Scientist: The target is an HTH merR-type domain-containing protein from Pseudonocardiaceae: MAVKLVSSGVLARELGVTVRTVQHWVADGLIEPDARTAGGHARFDVARVRAELLADRPQARPRPGQG

The starting nanobody is: QVQLQESGGGLVQAGGSLRLSCAASERTLSKYSVGWFRQGPGKEREFAAAITWKKGRTYYADSVKGRFTISRDNDKNTVYLQMNSLKPDDTAVYYCAAGKVFGGDPGEEGVFISYWGQGTQVTVSS

Predicted starting complex, target first:
């Protein structure tokens, strides 16, 4: 499955926060981009970021048993 | 689950100081940004202060800026809130909170909080 990488602006929309907040998180090292363009612009896998931010939530879905 | 335990609350005169502590179980706070929210009588819970886990940057609500200082001691797995020049309006239950990210524009400060403490009462008399 191809990995979809989105801009900081698209990531912000997907997470329900401003792009300034995403840029702040990146600058502080709280999240890391999955890639950067040749111009240095951050790119993100939304599913990976969402999973990282929600990893400790109580209602995590059951693991499939394959790792 | 991470258990957060606040301490240091109590009664203090206006102009006084208190230091709140937030300690965690064996699951380490060093992997989380940590902050404080407070809820005064008849008010909604509001953000007060936060410190990020990786670079240790600090953020403060305008109402406490210059008077409160948040700090972290990773050796003790504890975050502190030093509260100086206390005012009656600072009277509230103070909650420690932890999440992978913290802070942001107004209204976004607690969107991804994973753990909340039970709260400690601070009462500032005139």
């Amino acid at each position: 499955m191809a990995v979809k990488l989105v801009s900081s602006g698209v990531l912000a929309r997907e997470l329900g926060v401003t792009v300034r907040t995403v840029q702040h998180w990146v600058a502080d090292g709280l999240i890391e981009p999955d890639a950067r363009t040749a111009g240095g612009h951050a790119r993100f896998d939304v599913a990976r970021v969402r999973a990282e931010l929600l990893a400790d939530r109580p209602q995590a879905r059951p693991r499939p048993g394959q790792g | 689950q991470v258990q957060l335990q606040e301490s240091g609350g109590g009664l203090v005169q206006a102009g006084g100081s208190l230091r709140l502590s937030c300690a965690a179980s064996e699951r380490t706070l060093s992997k989380y940004s940590v902050g404080w929210f407070r809820q005064g009588p008849g008010k909604e819970r509001e953000f007060a202060a936060a410190i990020t886990w990786k670079k240790g940057r600090t953020y403060y609500a305008d109402s406490v800026k210059g008077r409160f200082t948040i700090s972290r001691d990773n050796d003790k797995n504890t975050v502190y809130l030093q509260m100086n020049s206390l005012k009656p309006d600072d009277t509230a239950v103070y909650y420690c909170a932890a999440g992978k990210v913290f802070g942001g524009d107004p209204g976004e400060e607690g969107v991804f909080i994973s753990y909340w403490g039970q709260g400690t009462q601070v009462t500032v008399s005139s």

Colleague: All structures and binding outcomes here are predicted rather than measured.

Scientist: Numbering sequentially along each chain, how does p.Lys100Arg in the binder's CDR3 change binding?

Colleague: It leaves predicted binding about as is. The replacement keeps the positive charge, and neither version has a reliable placement on the target, so there are no contacts to compare.

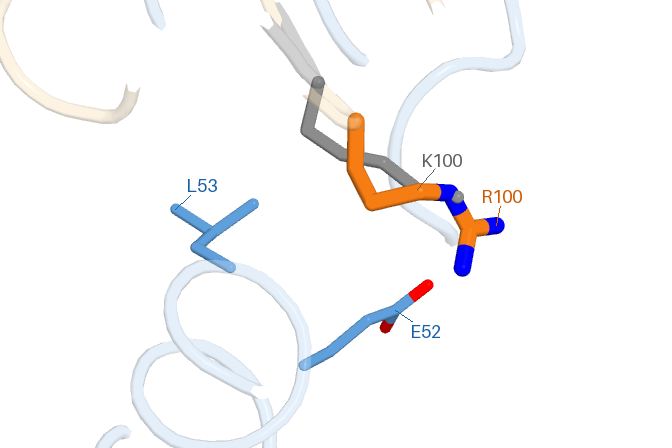
The p.Lys100Arg site with target Glu52 and Leu53, showing the old side chain in gray, the new in orange and target residues in blue. In every panel, a dashed line is a polar contact in that particular model; the text goes by what most predictions agree on, which may be fewer bonds.

Scientist: Does the p.Lys55Arg candidate, altered in CDR2, bind less well than the starting design?

Colleague: No, it is predicted to bind about as well. Exchanging an amine for a broader guanidinium group leaves the binding mode unresolved.

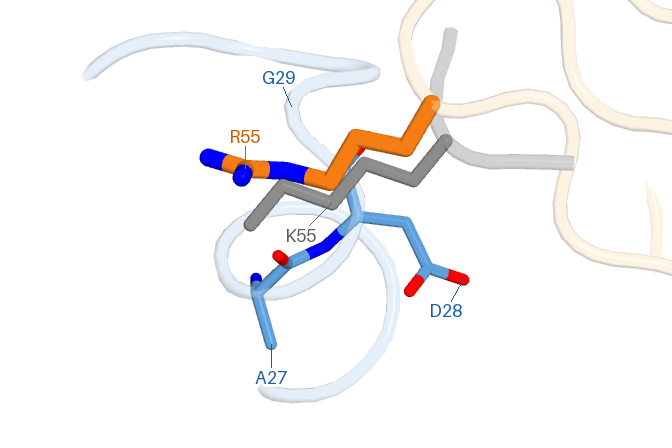
The p.Lys55Arg site with target Ala27, Asp28 and Gly29.

Scientist: With a CDR1 replacement added, as p.Ser33Thr + p.Lys55Arg, would the binder hold more firmly?

Colleague: No, the expected hold is much as before. Threonine adds a methyl group while keeping a hydroxyl, but a dependable pose is still missing.

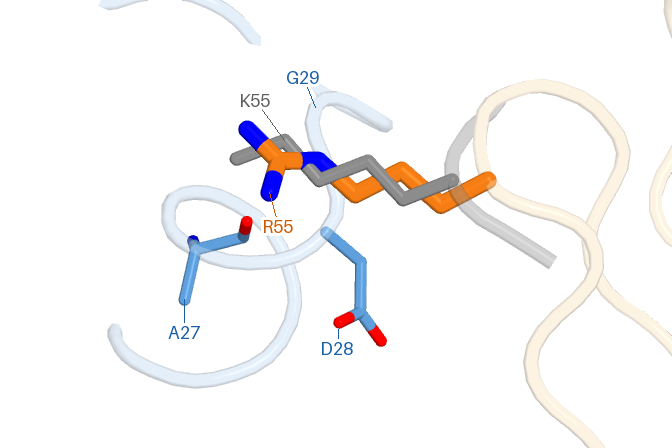
The p.Lys55Arg replacement beside target Ala27, Asp28 and Gly29.

Scientist: How would you describe the impact of p.Gly103Ile + p.Phe112Leu in CDR3?

Colleague: Negative, by prediction. A flexible glycine gains bulk and an aromatic ring disappears. Without a trustworthy pose before or after, I cannot explain the decline or assign it to either replacement.

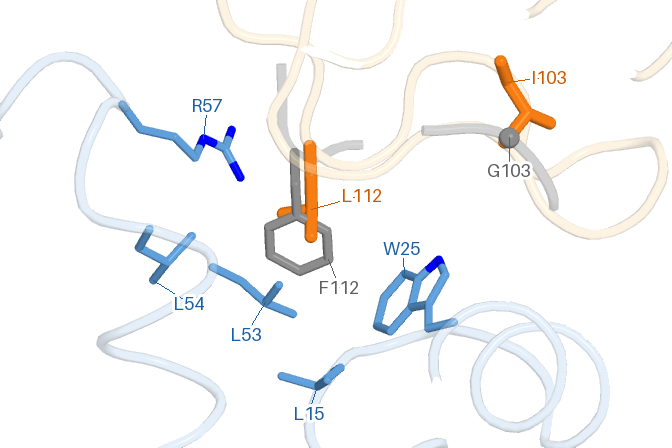
The p.Gly103Ile + p.Phe112Leu sites with target Leu15, Trp25, Leu53, Leu54 and Arg57.

Scientist: Does p.Thr52Val in CDR2 reduce the binder's hold?

Colleague: Yes, the computed hold is reduced. Valine has roughly threonine's shape without its hydroxyl, so polarity may matter here, though neither version is placed well enough to show why.

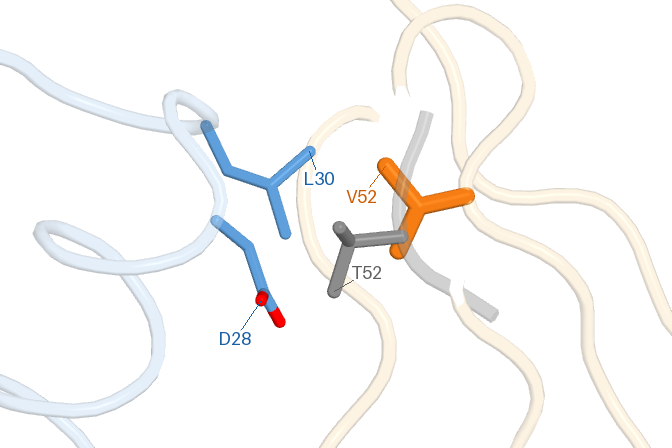
The p.Thr52Val site with target Asp28 and Leu30.

Scientist: Briefly, what does p.Lys55Tyr do to binding?

Colleague: It makes little predicted difference. This candidate does settle into a pose, with the tyrosine against target Asp28, but that brings no clear advantage. The starting sequence remains the best design so far.

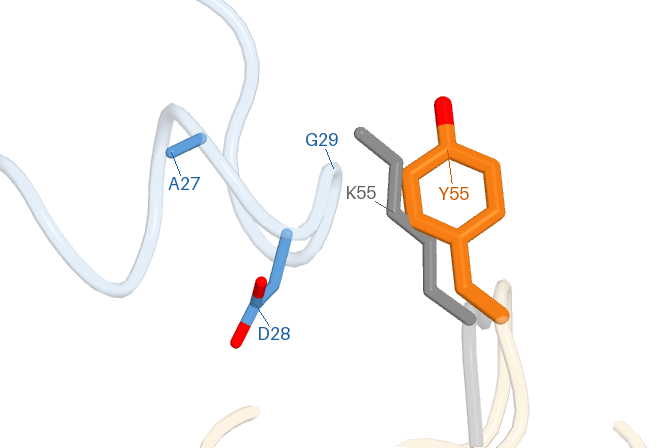
The p.Lys55Tyr site with target Ala27, Asp28 and Gly29.

Scientist: Does the candidate with p.Gly104Ile in CDR3 bind less well than that design?

Colleague: No, it is predicted to bind better. Where the glycine version has no settled pose, Ile104 lies against Arg20, Thr21 and His24 on a target helix, and its backbone hydrogen-bonds to Thr21. The branched side chain probably supplies packing surface while restricting the loop's motion. This replacement is carried forward.

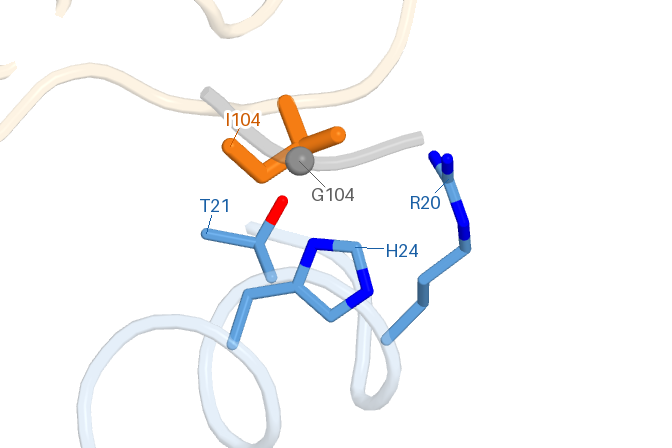
The p.Gly104Ile site with target Arg20, Thr21 and His24.

Scientist: Would adding p.Phe112Trp make the hold firmer?

Colleague: No, the modelled hold is about as firm as before. Phe112 sits in a hydrophobic patch formed by target Leu15, Trp25, Leu53 and Leu54. Tryptophan keeps that packing and hydrogen-bonds to the Leu15 backbone, while binder Tyr59 gains a hydrogen bond to target His24. Such bonds may only repay the cost of shedding water. Phenylalanine stays.

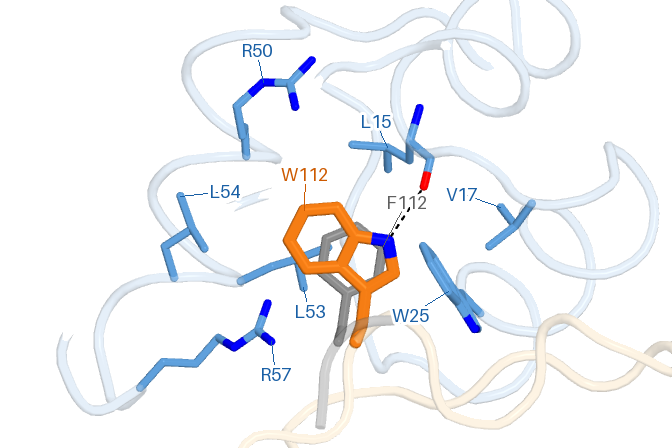
The p.Phe112Trp site with target residues including Leu15, Trp25, Leu53 and Leu54.

Scientist: What is the impact of p.Thr52Gln?

Colleague: Strongly positive, the predictions say. Both threonine and glutamine rest against target Leu30, so the contacts do not explain such a large gain. A longer polar side chain without threonine's branching near the backbone may simply fit better. Gln52 joins Ile104 in the best design so far.

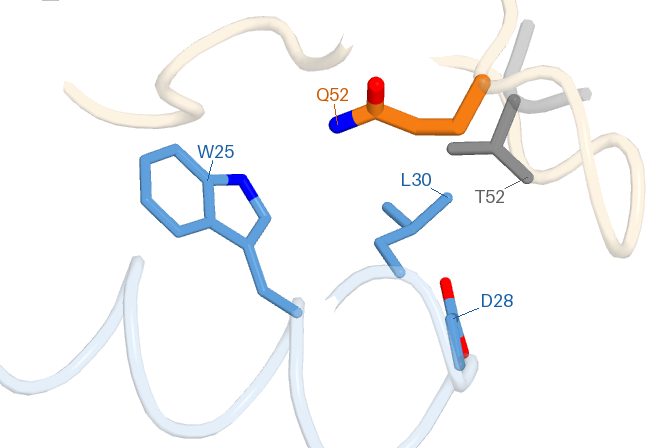
The p.Thr52Gln site with target Trp25, Asp28 and Leu30.

Scientist: Does p.Ile113Leu in CDR3 loosen the hold?

Colleague: Yes, the predicted hold weakens. The backbone of Ile113 hydrogen-bonds to target Arg57, whereas leucine makes no lasting contact. Binder Glu108 also loses a hydrogen bond to target Thr18, although binder Tyr59 gains one to target His24. Isoleucine's branching may help shape the loop, and it is retained.

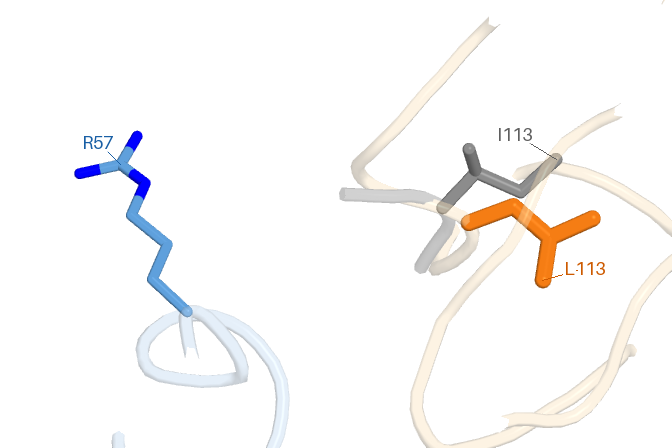
The p.Ile113Leu site with target Arg57.

Scientist: How does p.Val111Lys in CDR3 change binding?

Colleague: Computed binding stays much the same. Lysine preserves valine's backbone hydrogen bond to target Arg57 and also leans on target Leu15 and Gly16. That extra contact apparently adds little, and the best design so far is unchanged.

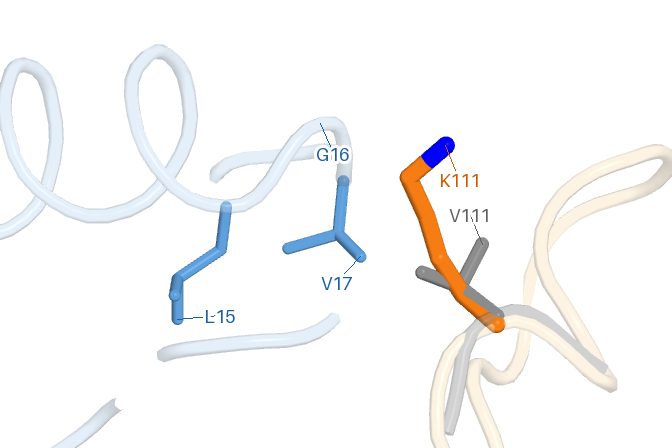
The p.Val111Lys site with target Leu15, Gly16 and Val17.

Scientist: Does the p.Gly103Leu + p.Phe112Met candidate bind less well than the best design so far?

Colleague: Yes, far less well in the prediction. Beforehand, Gly103 just grazes target Thr21 and Trp25, and Phe112 occupies the hydrophobic patch. Afterwards the binder cannot be placed reliably. Crowding at 103 or losing the ring at 112 could each contribute, but this pair does not separate them.

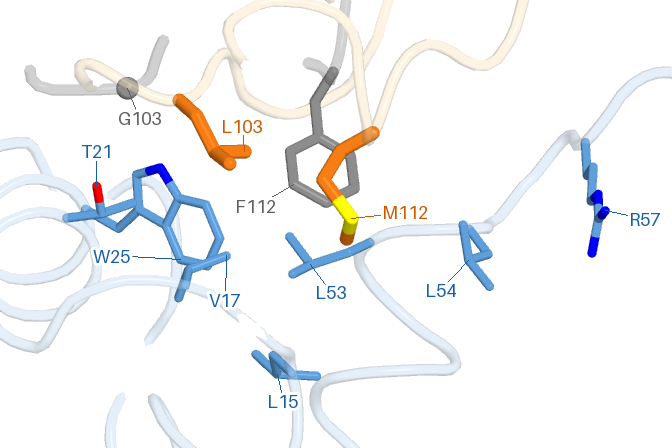
The p.Gly103Leu + p.Phe112Met sites with target residues including Leu15, Thr21, Trp25 and Leu53.

Scientist: With p.Gly103Met alone, would the binder hold more firmly?

Colleague: No, it is expected to hold far less firmly. Glycine's light touch on target Thr21 and Trp25 gives way to an uncertain pose, even with binder Phe112 intact. I infer that there is little room for a side chain, or that the loop needs backbone angles that glycine readily adopts. Either fits the decline of every candidate with bulk at 103.

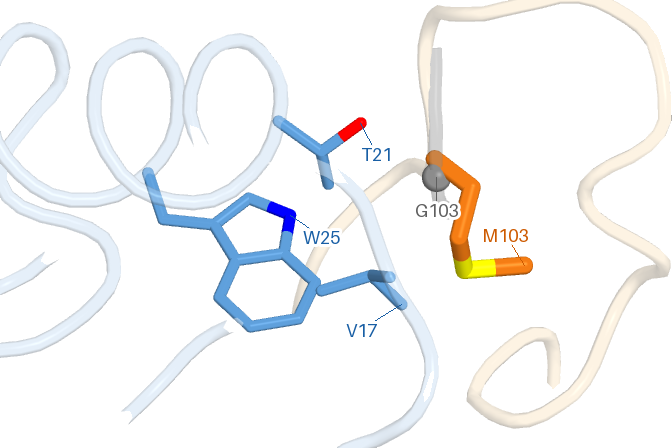
The p.Gly103Met site with target Val17, Thr21 and Trp25.

Scientist: How would you describe the effect of p.Lys55Arg + p.Arg57Tyr in the binder's CDR2?

Colleague: Negative, going by the prediction. Both positions still touch target Asp28, but neutral tyrosine cannot keep binder Arg57's salt bridge to it. Position 55 loses its hydrogen bond to the backbone of target Ala27, and binder Lys54 comes away from target Gly29. The lost charge pair is a plausible cause, but p.Lys55Arg alone is neutral only as judged in the starting design, so both remain suspects.

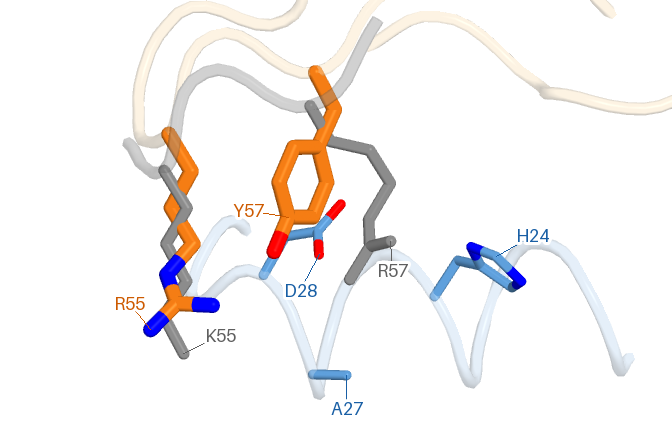
The p.Lys55Arg + p.Arg57Tyr sites with target His24, Ala27 and Asp28.

Scientist: Does p.Glu108Gln + p.Ile113Trp in CDR3 reduce the hold?

Colleague: Yes, the modelled hold drops sharply. Glu108 sits against target Val17 and Thr18, hydrogen-bonding to Thr18, its backbone and Thr21, while the Ile113 backbone bonds to target Arg57. With the replacements, no credible pose remains. Glutamine may suit those hydrogen-bond donors less well than a carboxylate, or tryptophan may distort the loop; their effects are not separable here.

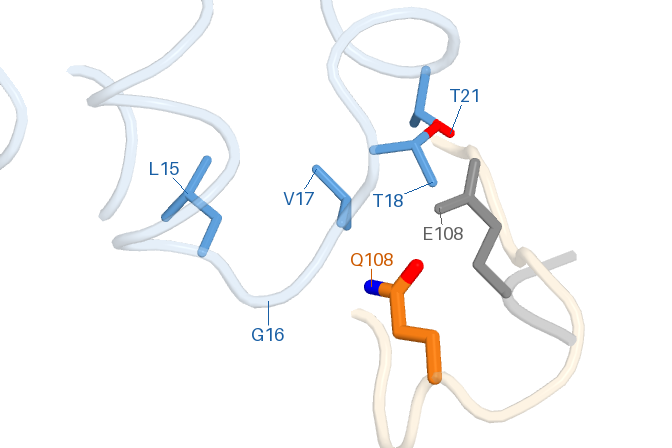
The p.Glu108Gln site with target Leu15, Gly16, Val17, Thr18 and Thr21.

Scientist: What does p.Trp53Arg + p.Val111Lys, spanning CDR2 and CDR3, do to binding?

Colleague: It boosts predicted binding. Arginine keeps tryptophan's packing against target Leu30 and adds a hydrogen bond to that residue's backbone, while binder Lys54 gains contact with Leu30 too. Lys111 again adds contact with target Leu15 and Gly16 and keeps the backbone bond to target Arg57. Since p.Val111Lys alone changes little in the same design, the gain probably comes from Arg53, perhaps in cooperation with the lysine. Both are carried forward.

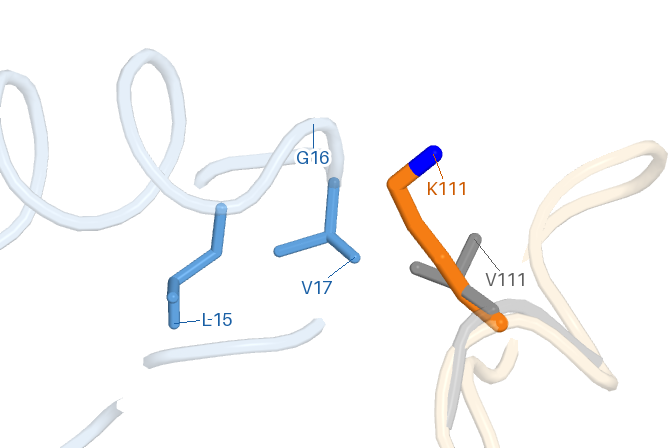
The p.Val111Lys replacement beside target Leu15, Gly16 and Val17.

Scientist: Does the candidate with p.Val101Thr + p.Asp105Tyr in CDR3 bind less well than that design?

Colleague: Yes, it is predicted to bind much less well. Val101 nestles against target Trp25, Leu30 and Leu53; threonine gains a hydrogen bond to Trp25 but loses Leu53. Asp105 hydrogen-bonds to target Thr18 and forms a salt bridge with Arg20. Tyrosine gives up both, instead lying along target Arg20, Thr21 and His24 and hydrogen-bonding to His24.

Elsewhere, binder Lys100 loses its contact with target Leu53 and its salt bridge to Asp56, and binder Phe102 loses its backbone hydrogen bond to target Trp25. Binder Tyr59 gains a hydrogen bond to target Asp28. The new bonds seem a poor exchange for charge pairs and hydrophobic packing, though neither replacement can be blamed alone.

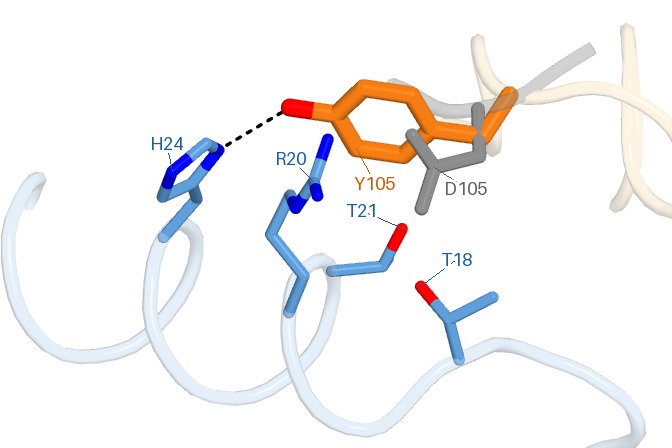
The p.Asp105Tyr site with target Thr18, Arg20, Thr21 and His24.

Scientist: Which design is best overall?

Colleague: The one carrying p.Thr52Gln + p.Trp53Arg + p.Gly104Ile + p.Val111Lys. Its predicted binding is far better than the starting design's, with moderate confidence in the interface. Its sequence is: QVQLQESGGGLVQAGGSLRLSCAASERTLSKYSVGWFRQGPGKEREFAAAIQRKKGRTYYADSVKGRFTISRDNDKNTVYLQMNSLKPDDTAVYYCAAGKVFGIDPGEEGKFISYWGQGTQVTVSS

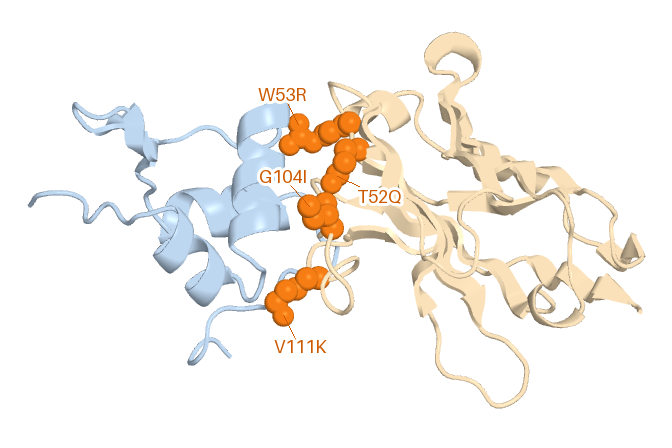
The whole final complex, with the target pale blue, the binder pale orange and side chains that differ from the start as orange spheres.

Scientist: What does this target want from a binder?

Colleague: The predictions favor a CDR3 with hydrophobic side chains at its center: isoleucine at 104 against the target helix bearing Thr21 and His24, valine at 101 beside target Trp25, and an aromatic ring at 112 in the leucine-rich patch. Around these they favor complementary polar groups, with binder Asp105 facing target Arg20, binder Lys100 facing target Asp56, and binder Glu108 meeting target Thr18 and Thr21.

In CDR2 they favor glutamine at 52 and arginine at 53 beside target Leu30, with a positive charge at 57 for target Asp28. The preferences at binder positions 57, 101, 105 and 108 rest on contacts and paired replacements, and the role of 100 on contacts alone, so those are less certain.

They disfavor bulk at binder Gly103, leucine in place of Ile113 and, in the starting design at least, valine at 52. They also argue against giving up established salt bridges and packing for new hydrogen bonds, since an added contact does not necessarily improve predicted binding.